Engineer: The target is a FeoA family protein from Bacteria.
Target sequence: MPLIFAEKGKSCFITDIQGRDKTKTFLSSLGFIPGNEVMVVSEVSGNLIVMVQGSRLAVDRNLATRIHVA
The binder is a nanobody, and its starting sequence is the first template.
Starting nanobody: QVQLVESGGGLVQAGGSLRLSCTASGRTVSDLAMAWFRQAPGKERDRVSAISPGVLVMWYHDSVKGRFTISRDNAKNTVYLQMNSLKPEDTAVYYCAANTDPLGFLGDNYDYWGQGTQVTVSS

A model of the two together, with the target as the first chain:
């Protein structure tokens, strides 16, 4: 499912990053890789606040739809 | 060969708002990892917020989360820091910084720096 539907405060695992462009490559370099854990902390003003690879990042909601989790 | 110019600093009452601007020349801001730092008297310079090149991934220090918003206007080659609900502890010189390495987005080492703009928040 898209990351935007993940339960807040619960770790889940990345299954896929949609697309085949520079965006996918860059997200992978930040730790958005299939098999890695991610947790949605909160959502503020159209941005998802997520924990990935020990970093707390704000991801634009439209960009976050490309990140799929299970 | 990247030049950064900050503007928008000033004196504001606690609870007020300011918007800082950082205009770049020499490179397109969407190709740079961009960050705002601040340094208060007697303190180390701290990273306040950062924005990734190309896409919209941002980072915020816990002390400003929910109050500050970093954004980018590619047409004006400018990065902004919108500062809301300002507190006296936000008083500092604010610096714009840039890195040509996209992975520099998550670090404290930046290649290019502006001269800084003073923000003073009175109680």
């Amino acid at each position: 499912m898209p990351l935007i539907f993940a339960e807040k405060g619960k770790s889940c695992f990345i299954t896929d990053i949609q697309g085949r462009d520079k965006t996918k490559t860059f997200l992978s370099s930040l730790g958005f890789i299939p098999g890695n854990e991610v947790m949605v902390v909160s959502e503020v003003s159209g941005n998802l606040i997520v924990m990935v690879q020990g970093s707390r990042l704000a991801v634009d909601r439209n960009l976050a739809t490309r990140i799929h989790v299970a | 060969q990247v030049q950064l110019v900050e503007s928008g600093g000033g004196l504001v009452q606690a609870g007020g708002s300011l918007r800082l601007s950082c205009t770049a020349s020499g490179r397109t801001v969407s190709d740079l990892a961009m960050a705002w730092f601040r340094q208060a008297p007697g303190k180390e310079r701290d990273r306040v917020s950062a924005i990734s090149p190309g896409v919209l991934v941002m980072w915020y220090h816990d002390s400003v989360k929910g109050r500050f918003t970093i954004s980018r206007d590619n047409a004006k080659n400018t990065v902004y820091l919108q500062m809301n609900s300002l507190k006296p502890e936000d008083t500092a010189v604010y610096y714009c910084a840039a890195n040509t390495d996209p992975l520099g987005f998550l670090g404290d080492n930046y290649d290019y720096w502006g001269q800084g703009t003073q923000v003073t928040v009175s109680s």
The structures here are modelled, and whether a replacement strengthens, weakens or preserves binding is likewise judged by computation, not measured.

Engineer: The first variant carries V55Y and V57W, both in CDR2. How does it fare?

Analyst: It is predicted to bind much more weakly, so the template stays. Counting binder residues straight along the chain, V55 touches the target's T23, F26 and L63, and V57 touches its L30 and L57. The variant has no reliable modelled placement, so its new contacts are unknown. Two much larger aromatic side chains may simply be too bulky here, though the pair can't be separated.

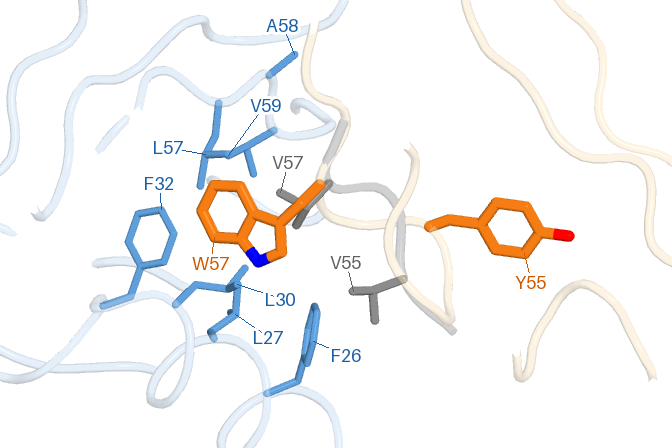
V55Y and V57W near target residues F26, L30 and L57, with the old side chains gray, the new ones orange and the target's residues blue. Each close-up shows one of several predicted models, with close polar atoms joined by dashes; a bond that most other predictions lack is treated as absent in the text.

Engineer: Next, on the same template, S52G in CDR2 joins P102F in CDR3.

Analyst: This pair is expected to hurt binding badly, and it is dropped. In the template, S52 and P102 both rest against the target's F26, a helix residue. The model can't place the variant with confidence. Glycine removes a side chain while phenylalanine adds a large one, so a poorer fit around F26 is plausible, but neither replacement can be blamed alone.

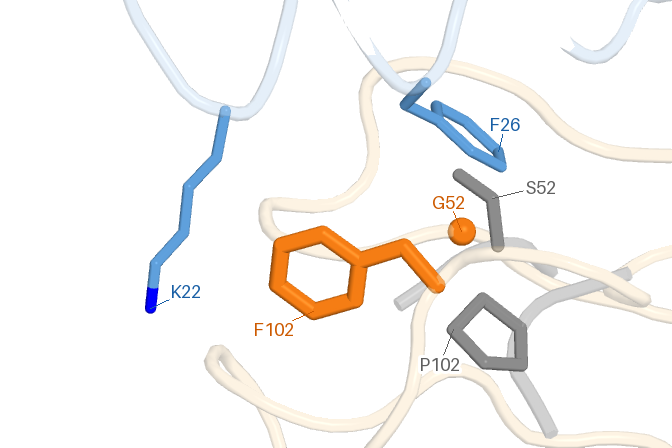
S52G and P102F beside target residues K22 and F26.

Engineer: What about P53I in CDR2 with L103V in CDR3?

Analyst: Much weaker binding is predicted, and the template is unchanged. P53 lies against the target's F26, while L103 only grazes S29. With no trustworthy pose for the variant, the contacts can't say which replacement matters. Both new side chains are still hydrophobic, so loss of greasy character is not an obvious explanation.

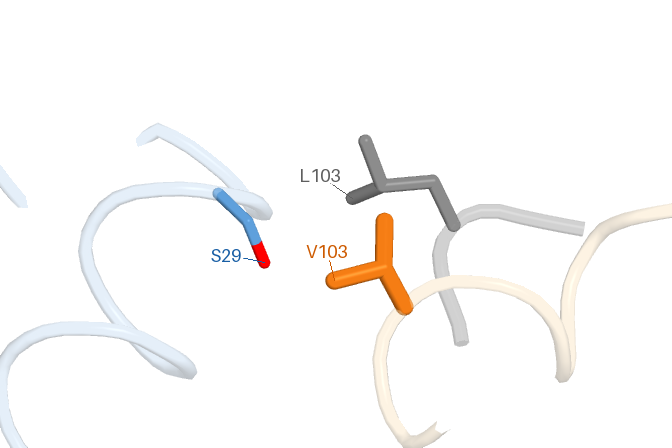
L103V near target residue S29.

Engineer: The following variant combines S52D and L106A.

Analyst: The prediction is again much weaker binding, so neither is kept. S52 touches the target's F26, and L106, in CDR3, touches L30 on the same helix. No dependable placement emerges for the variant. A charge near F26 and a smaller side chain near L30 would both suit a hydrophobic surface poorly, but their shares can't be told apart.

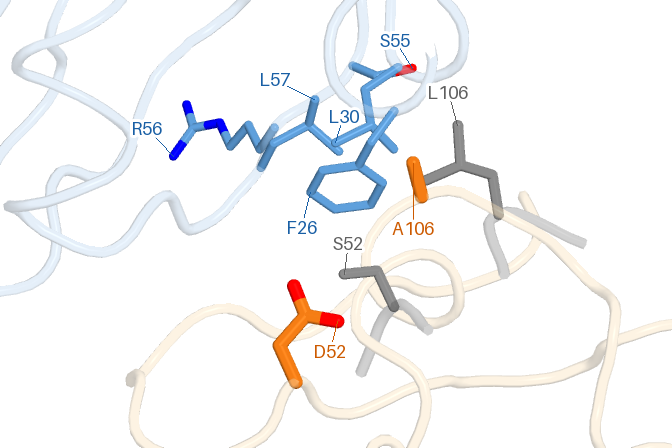
S52D and L106A near target residues F26, L30 and L57.

Engineer: Now two CDR3 neighbours change together: F105M and L106S.

Analyst: That variant is expected to hurt binding severely, and the template holds. F105 and L106 both lean on the target's L30. The variant's pose is too uncertain to list new contacts. Serine is smaller and more polar than leucine, and methionine gives up an aromatic ring, so weaker hydrophobic contact is a reasonable inference for the pair.

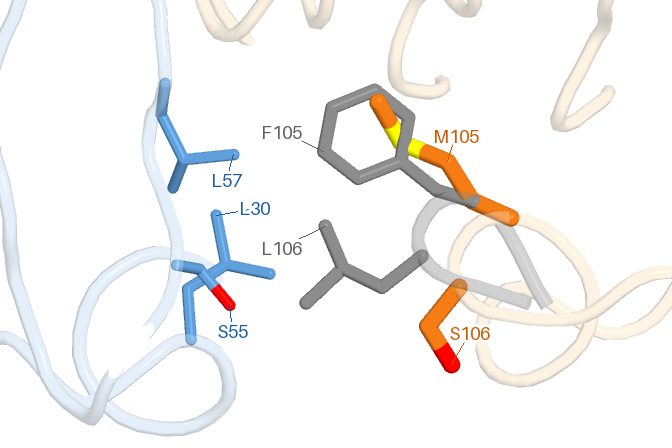
F105M and L106S near target residues L30, S55 and L57.

Engineer: S52I and L103H come next, one in CDR2 and one in CDR3.

Analyst: They are predicted to bind much more weakly as a pair, and are not carried forward. S52 begins in contact with the target's F26, and L103 makes only a marginal contact with S29. The replacements add bulk at one position and polarity at the other. Since the modelled placement is unreliable, the contacts don't show which change does the harm.

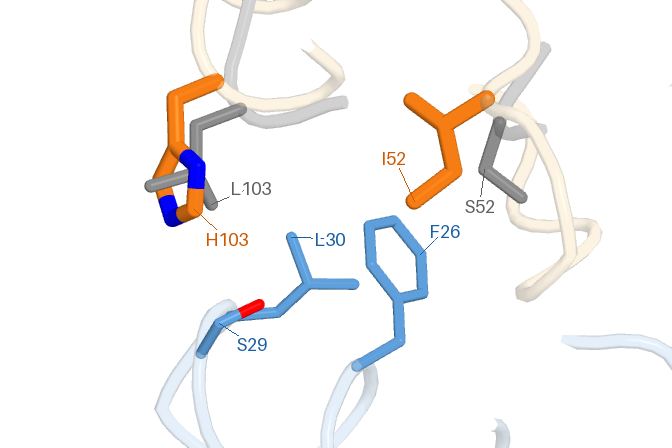
S52I and L103H near target residues F26, S29 and L30.

Engineer: And L56S together with P102A?

Analyst: Binding is predicted to be weaker, plainly though less drastically than for the earlier pairs, so the template remains. L56 in CDR2 pairs backbone to backbone with the target's D60, a loop residue, and its side chain also touches D60. P102 touches F26. Both replacements shrink a side chain, which may cost contact, but the variant lacks a confident pose to confirm it.

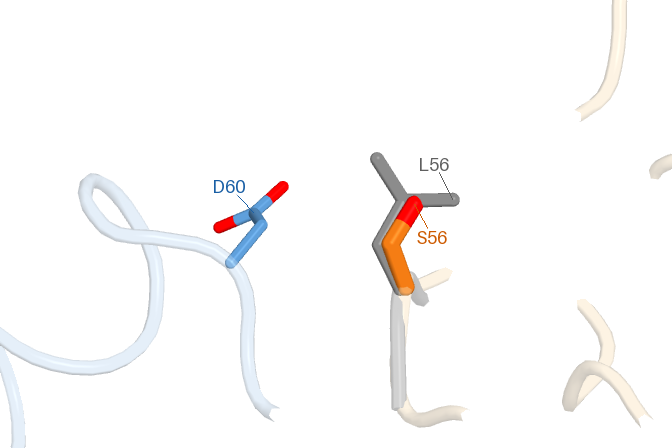
L56S beside target residue D60.

Engineer: A single replacement now: N99L in CDR3.

Analyst: This one is expected to help, by a plain margin, and it becomes part of the template. The contacts don't explain why. Position 99 has no steady contact with the target before or after, and the binder's Y60 even loses its contact with the target's A58. An indirect effect within the nanobody is possible, but nothing here shows it.

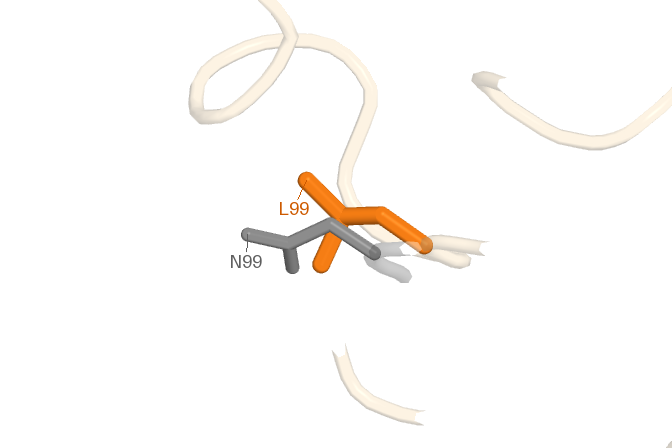
N99L in CDR3, where no target residue lies close enough to be drawn.

Engineer: With L99 in place, the next variant pairs S52G with L56N.

Analyst: It is predicted to bind much more tightly, and both replacements enter the template. G52 now only skims the target's F26, while P53 gains contact with it. N56 keeps the backbone pairing and the side-chain contact with D60. Elsewhere, V55 loses L63, V57 loses L30 and L106 loses L57, so the gain isn't a matter of more contacts. Polar asparagine may suit charged D60 better than leucine did, but the pair shares the credit.

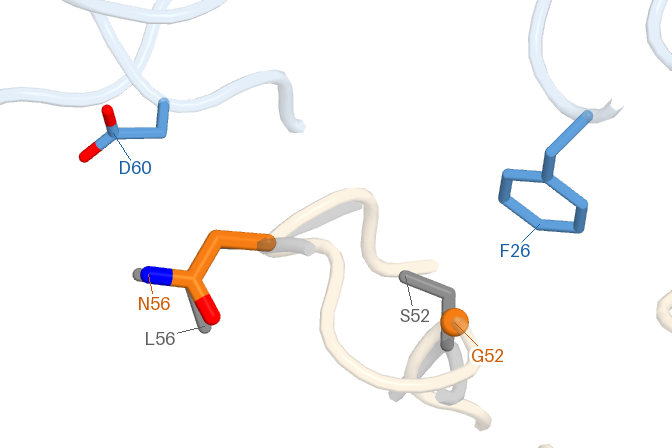
S52G and L56N near target residues F26 and D60.

Engineer: On that template, V57W is tried alone.

Analyst: Much weaker binding is predicted, so V57 stays. Valine touches the target's F26 and L57 from the middle of CDR2. The tryptophan variant has no dependable pose. Because this is the only change, the predicted loss belongs to it, and tryptophan's size is the likeliest reason, since it is as hydrophobic as the site would seem to want.

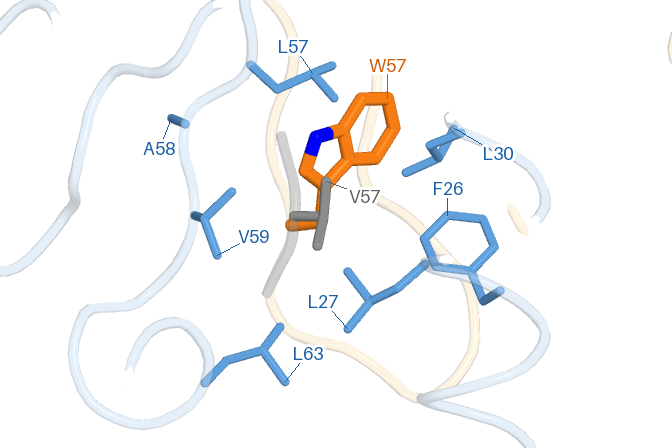
V57W near target residues F26, L30, L57 and L63.

Engineer: The same position gets a different side chain in V57L, alongside L103A.

Analyst: This variant is expected to help, plainly, and both replacements are carried forward. L57 of the binder reaches the target's F26, L30, F32, L57, V59 and L63, far more than valine did. A103 still only brushes S29. N56 also gains a hydrogen bond to D60. Leucine's extra length probably lets it fill a greasy pocket, though L103A could contribute too.

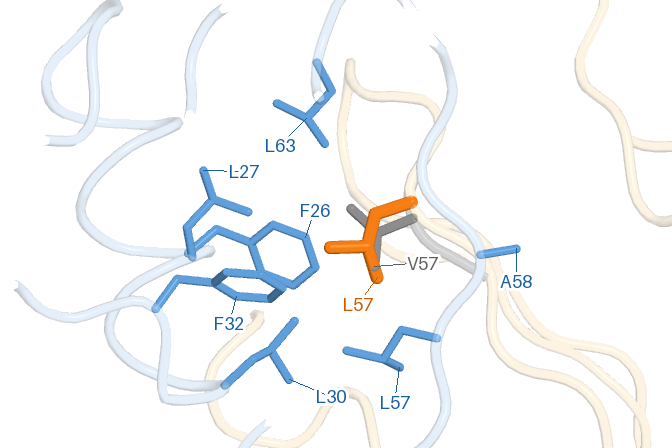
V57L near target residues F26, L30, F32, L57 and L63.

Engineer: Next, V55A by itself.

Analyst: Predicted binding drops sharply, and V55 is retained. Valine touches the target's T23 and F26; alanine loses both and meets L63 instead, while the binder's L106 picks up the target's L57. Those gains evidently don't compensate in the prediction. Alanine is smaller, so it probably leaves space unfilled beside the helix.

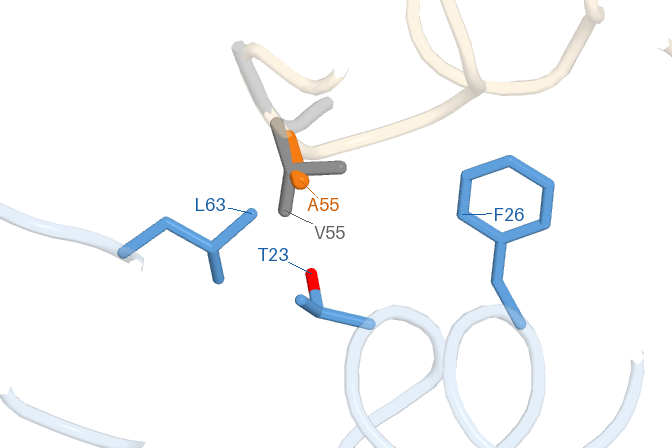
V55A near target residues T23, F26 and L63.

Engineer: What happens with N56F and L57Y together?

Analyst: The pair is predicted to bind much more weakly, and the template stands. N56 holds D60 through its backbone and a further hydrogen bond, and L57 sits among the target's hydrophobic residues. The variant can't be placed reliably. Phenylalanine cannot replace asparagine's side-chain hydrogen bonding, and tyrosine brings both bulk and a polar hydroxyl, so either could contribute.

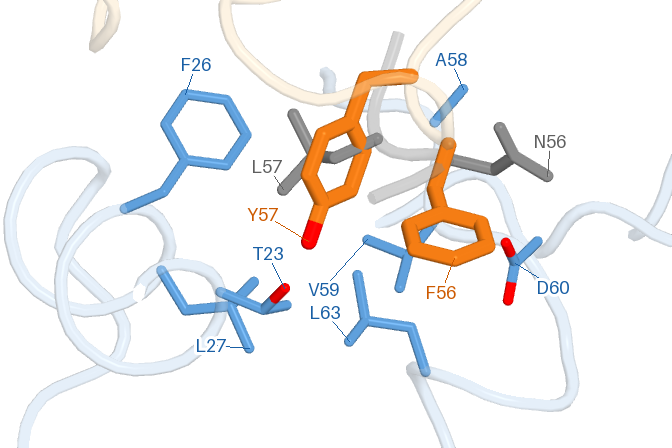
N56F and L57Y near target residues F26, V59, D60 and L63.

Engineer: V55S and M58V are next, still within CDR2.

Analyst: A large loss of binding is predicted, so both are left out. V55 contacts the target's T23 and F26. M58 pairs backbone to backbone with the target's A58 and also touches it with its side chain. No firm pose is available for the variant. Serine is smaller and more polar than valine, a likely handicap beside F26, but the effect of M58V isn't isolated.

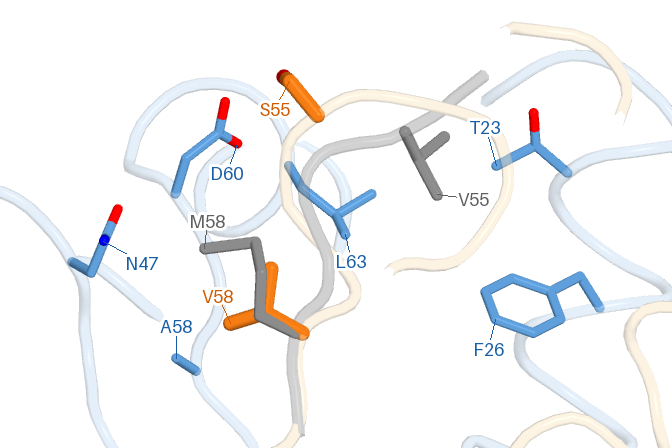
V55S and M58V near target residues T23, F26, A58 and L63.

Engineer: The next variant reaches into CDR1, with D31L plus L57E.

Analyst: It is expected to hurt binding greatly, and the template doesn't change. D31 forms a salt bridge with the target's K22, and L57 occupies the hydrophobic pocket. Leucine can't keep the salt bridge, and a negative charge among greasy residues is unfavorable. Either may account for the prediction; the variant's uncertain pose doesn't settle it.

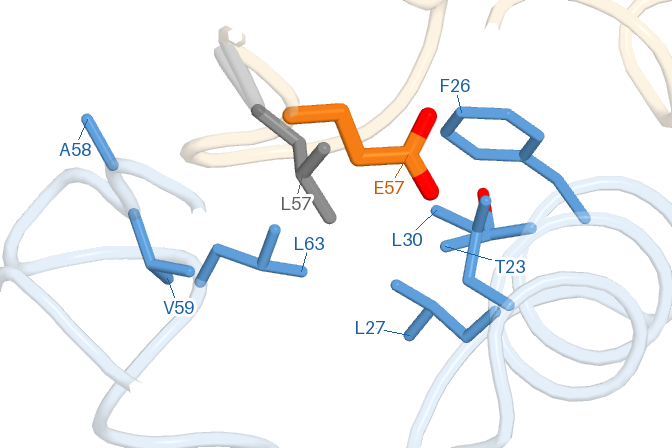
L57E near target residues F26, L30, V59 and L63.

Engineer: F105Y adds just one hydroxyl group in CDR3. Does it matter?

Analyst: In the prediction, very much: this variant binds far more weakly, and F105 is kept. Yet the listed contacts are the same, with either side chain touching the target's F26 and L30. The contacts therefore don't explain the result. One possibility is that the added polar group is poorly accommodated in hydrophobic surroundings.

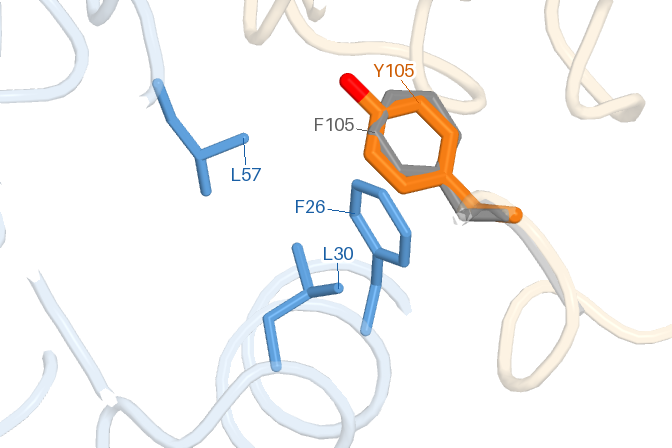
F105Y near target residues F26, L30 and L57.

Engineer: Now D31E, which keeps the negative charge, with L57K.

Analyst: Much weaker binding is predicted, and neither is adopted. D31 starts with its salt bridge to K22, and L57 with its wide set of hydrophobic contacts. The model finds no convincing placement for the variant. Lysine's charge is a poor match for that pocket, which makes it a plausible cause, but the longer acid at position 31 isn't tested separately.

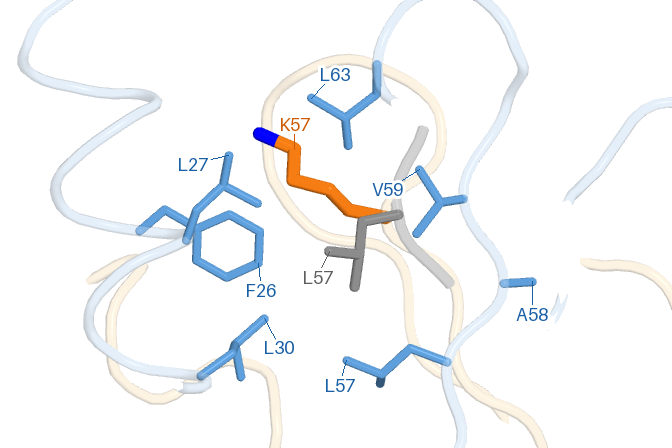
L57K near target residues F26, L30, L57 and L63.

Engineer: Then G52F with L57V, which puts valine back at 57.

Analyst: This is predicted to bind much more weakly, so G52 and L57 remain. F52 gains contact with the target's F26 and L30, but V57 keeps only L30 and L57. P53 and P102 both lose F26, and N56 loses its extra hydrogen bond to D60. V55 gains L63 and L106 gains L57. The bulky phenylalanine may displace its neighbours, while valine fills less of the pocket.

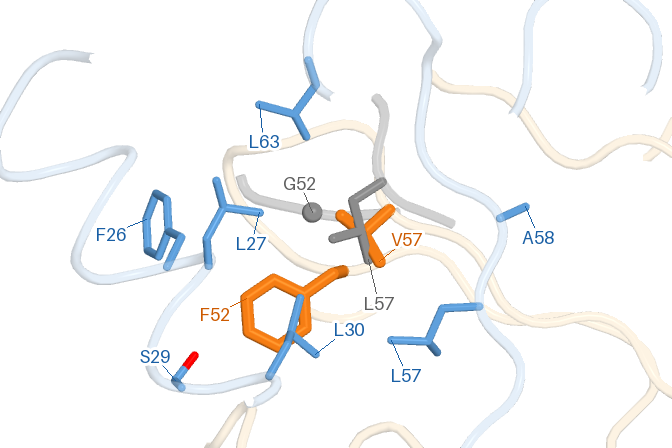
G52F and L57V near target residues F26, L30, L57 and L63.

Engineer: And P53M with P102L?

Analyst: The two together are expected to hurt binding badly, and both prolines stay. M53 loses its steady contact with the target's F26, whereas L102 keeps its own. V55 gains L63, but L57 no longer touches F32. Flexible methionine may settle less readily than rigid proline, though the pair leaves the blame shared.

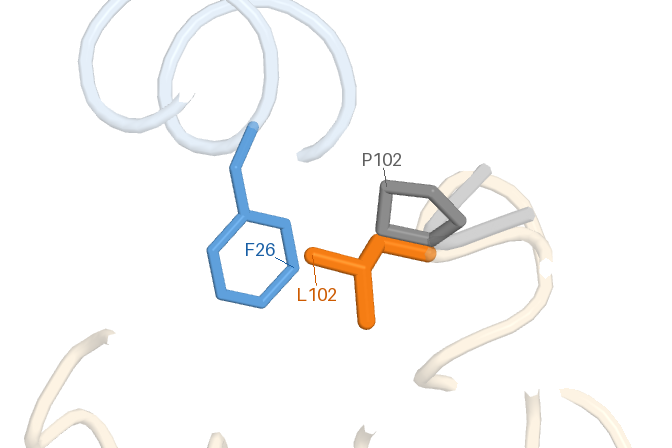
P102L beside target residue F26.

Engineer: Which design comes out best overall?

Analyst: The current template, carrying S52G, L56N, V57L, N99L and L103A. It is predicted to bind much more tightly than the starting nanobody.
Best design: QVQLVESGGGLVQAGGSLRLSCTASGRTVSDLAMAWFRQAPGKERDRVSAIGPGVNLMWYHDSVKGRFTISRDNAKNTVYLQMNSLKPEDTAVYYCAALTDPAGFLGDNYDYWGQGTQVTVSS

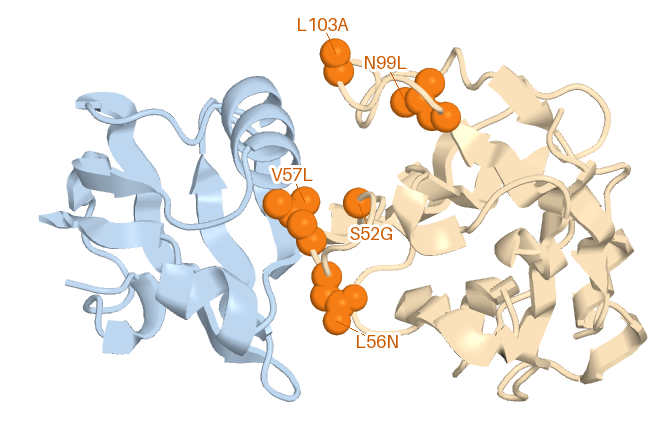
The whole complex, with the target pale blue, the binder pale orange and the side chains that differ from the start shown as orange spheres.

Engineer: So what does this target want from a binder?

Analyst: The predictions favor a hydrophobic CDR2 and CDR3 surface against the target's F26, L30, L57 and L63, with polar contacts at its edges. Position 57 is central: leucine is favored, tryptophan looks too large, and the variants with tyrosine, valine or a charge there also fare badly, though each had a partner change. At 55, keep valine; alanine alone is predicted to be costly. At 105, keep phenylalanine, since even tyrosine is disfavored.

At 56, asparagine suits D60, while D31 offers a salt bridge to K22. Small glycine at 52 is accepted alongside N56, but failed beside P102F, so its value depends on context. Prolines 53 and 102, L106 and M58 are best left alone, though their replacements were only tested in pairs. L99 is favored for reasons the contacts don't reveal. Above all, avoid charge or excess bulk in the pocket around position 57.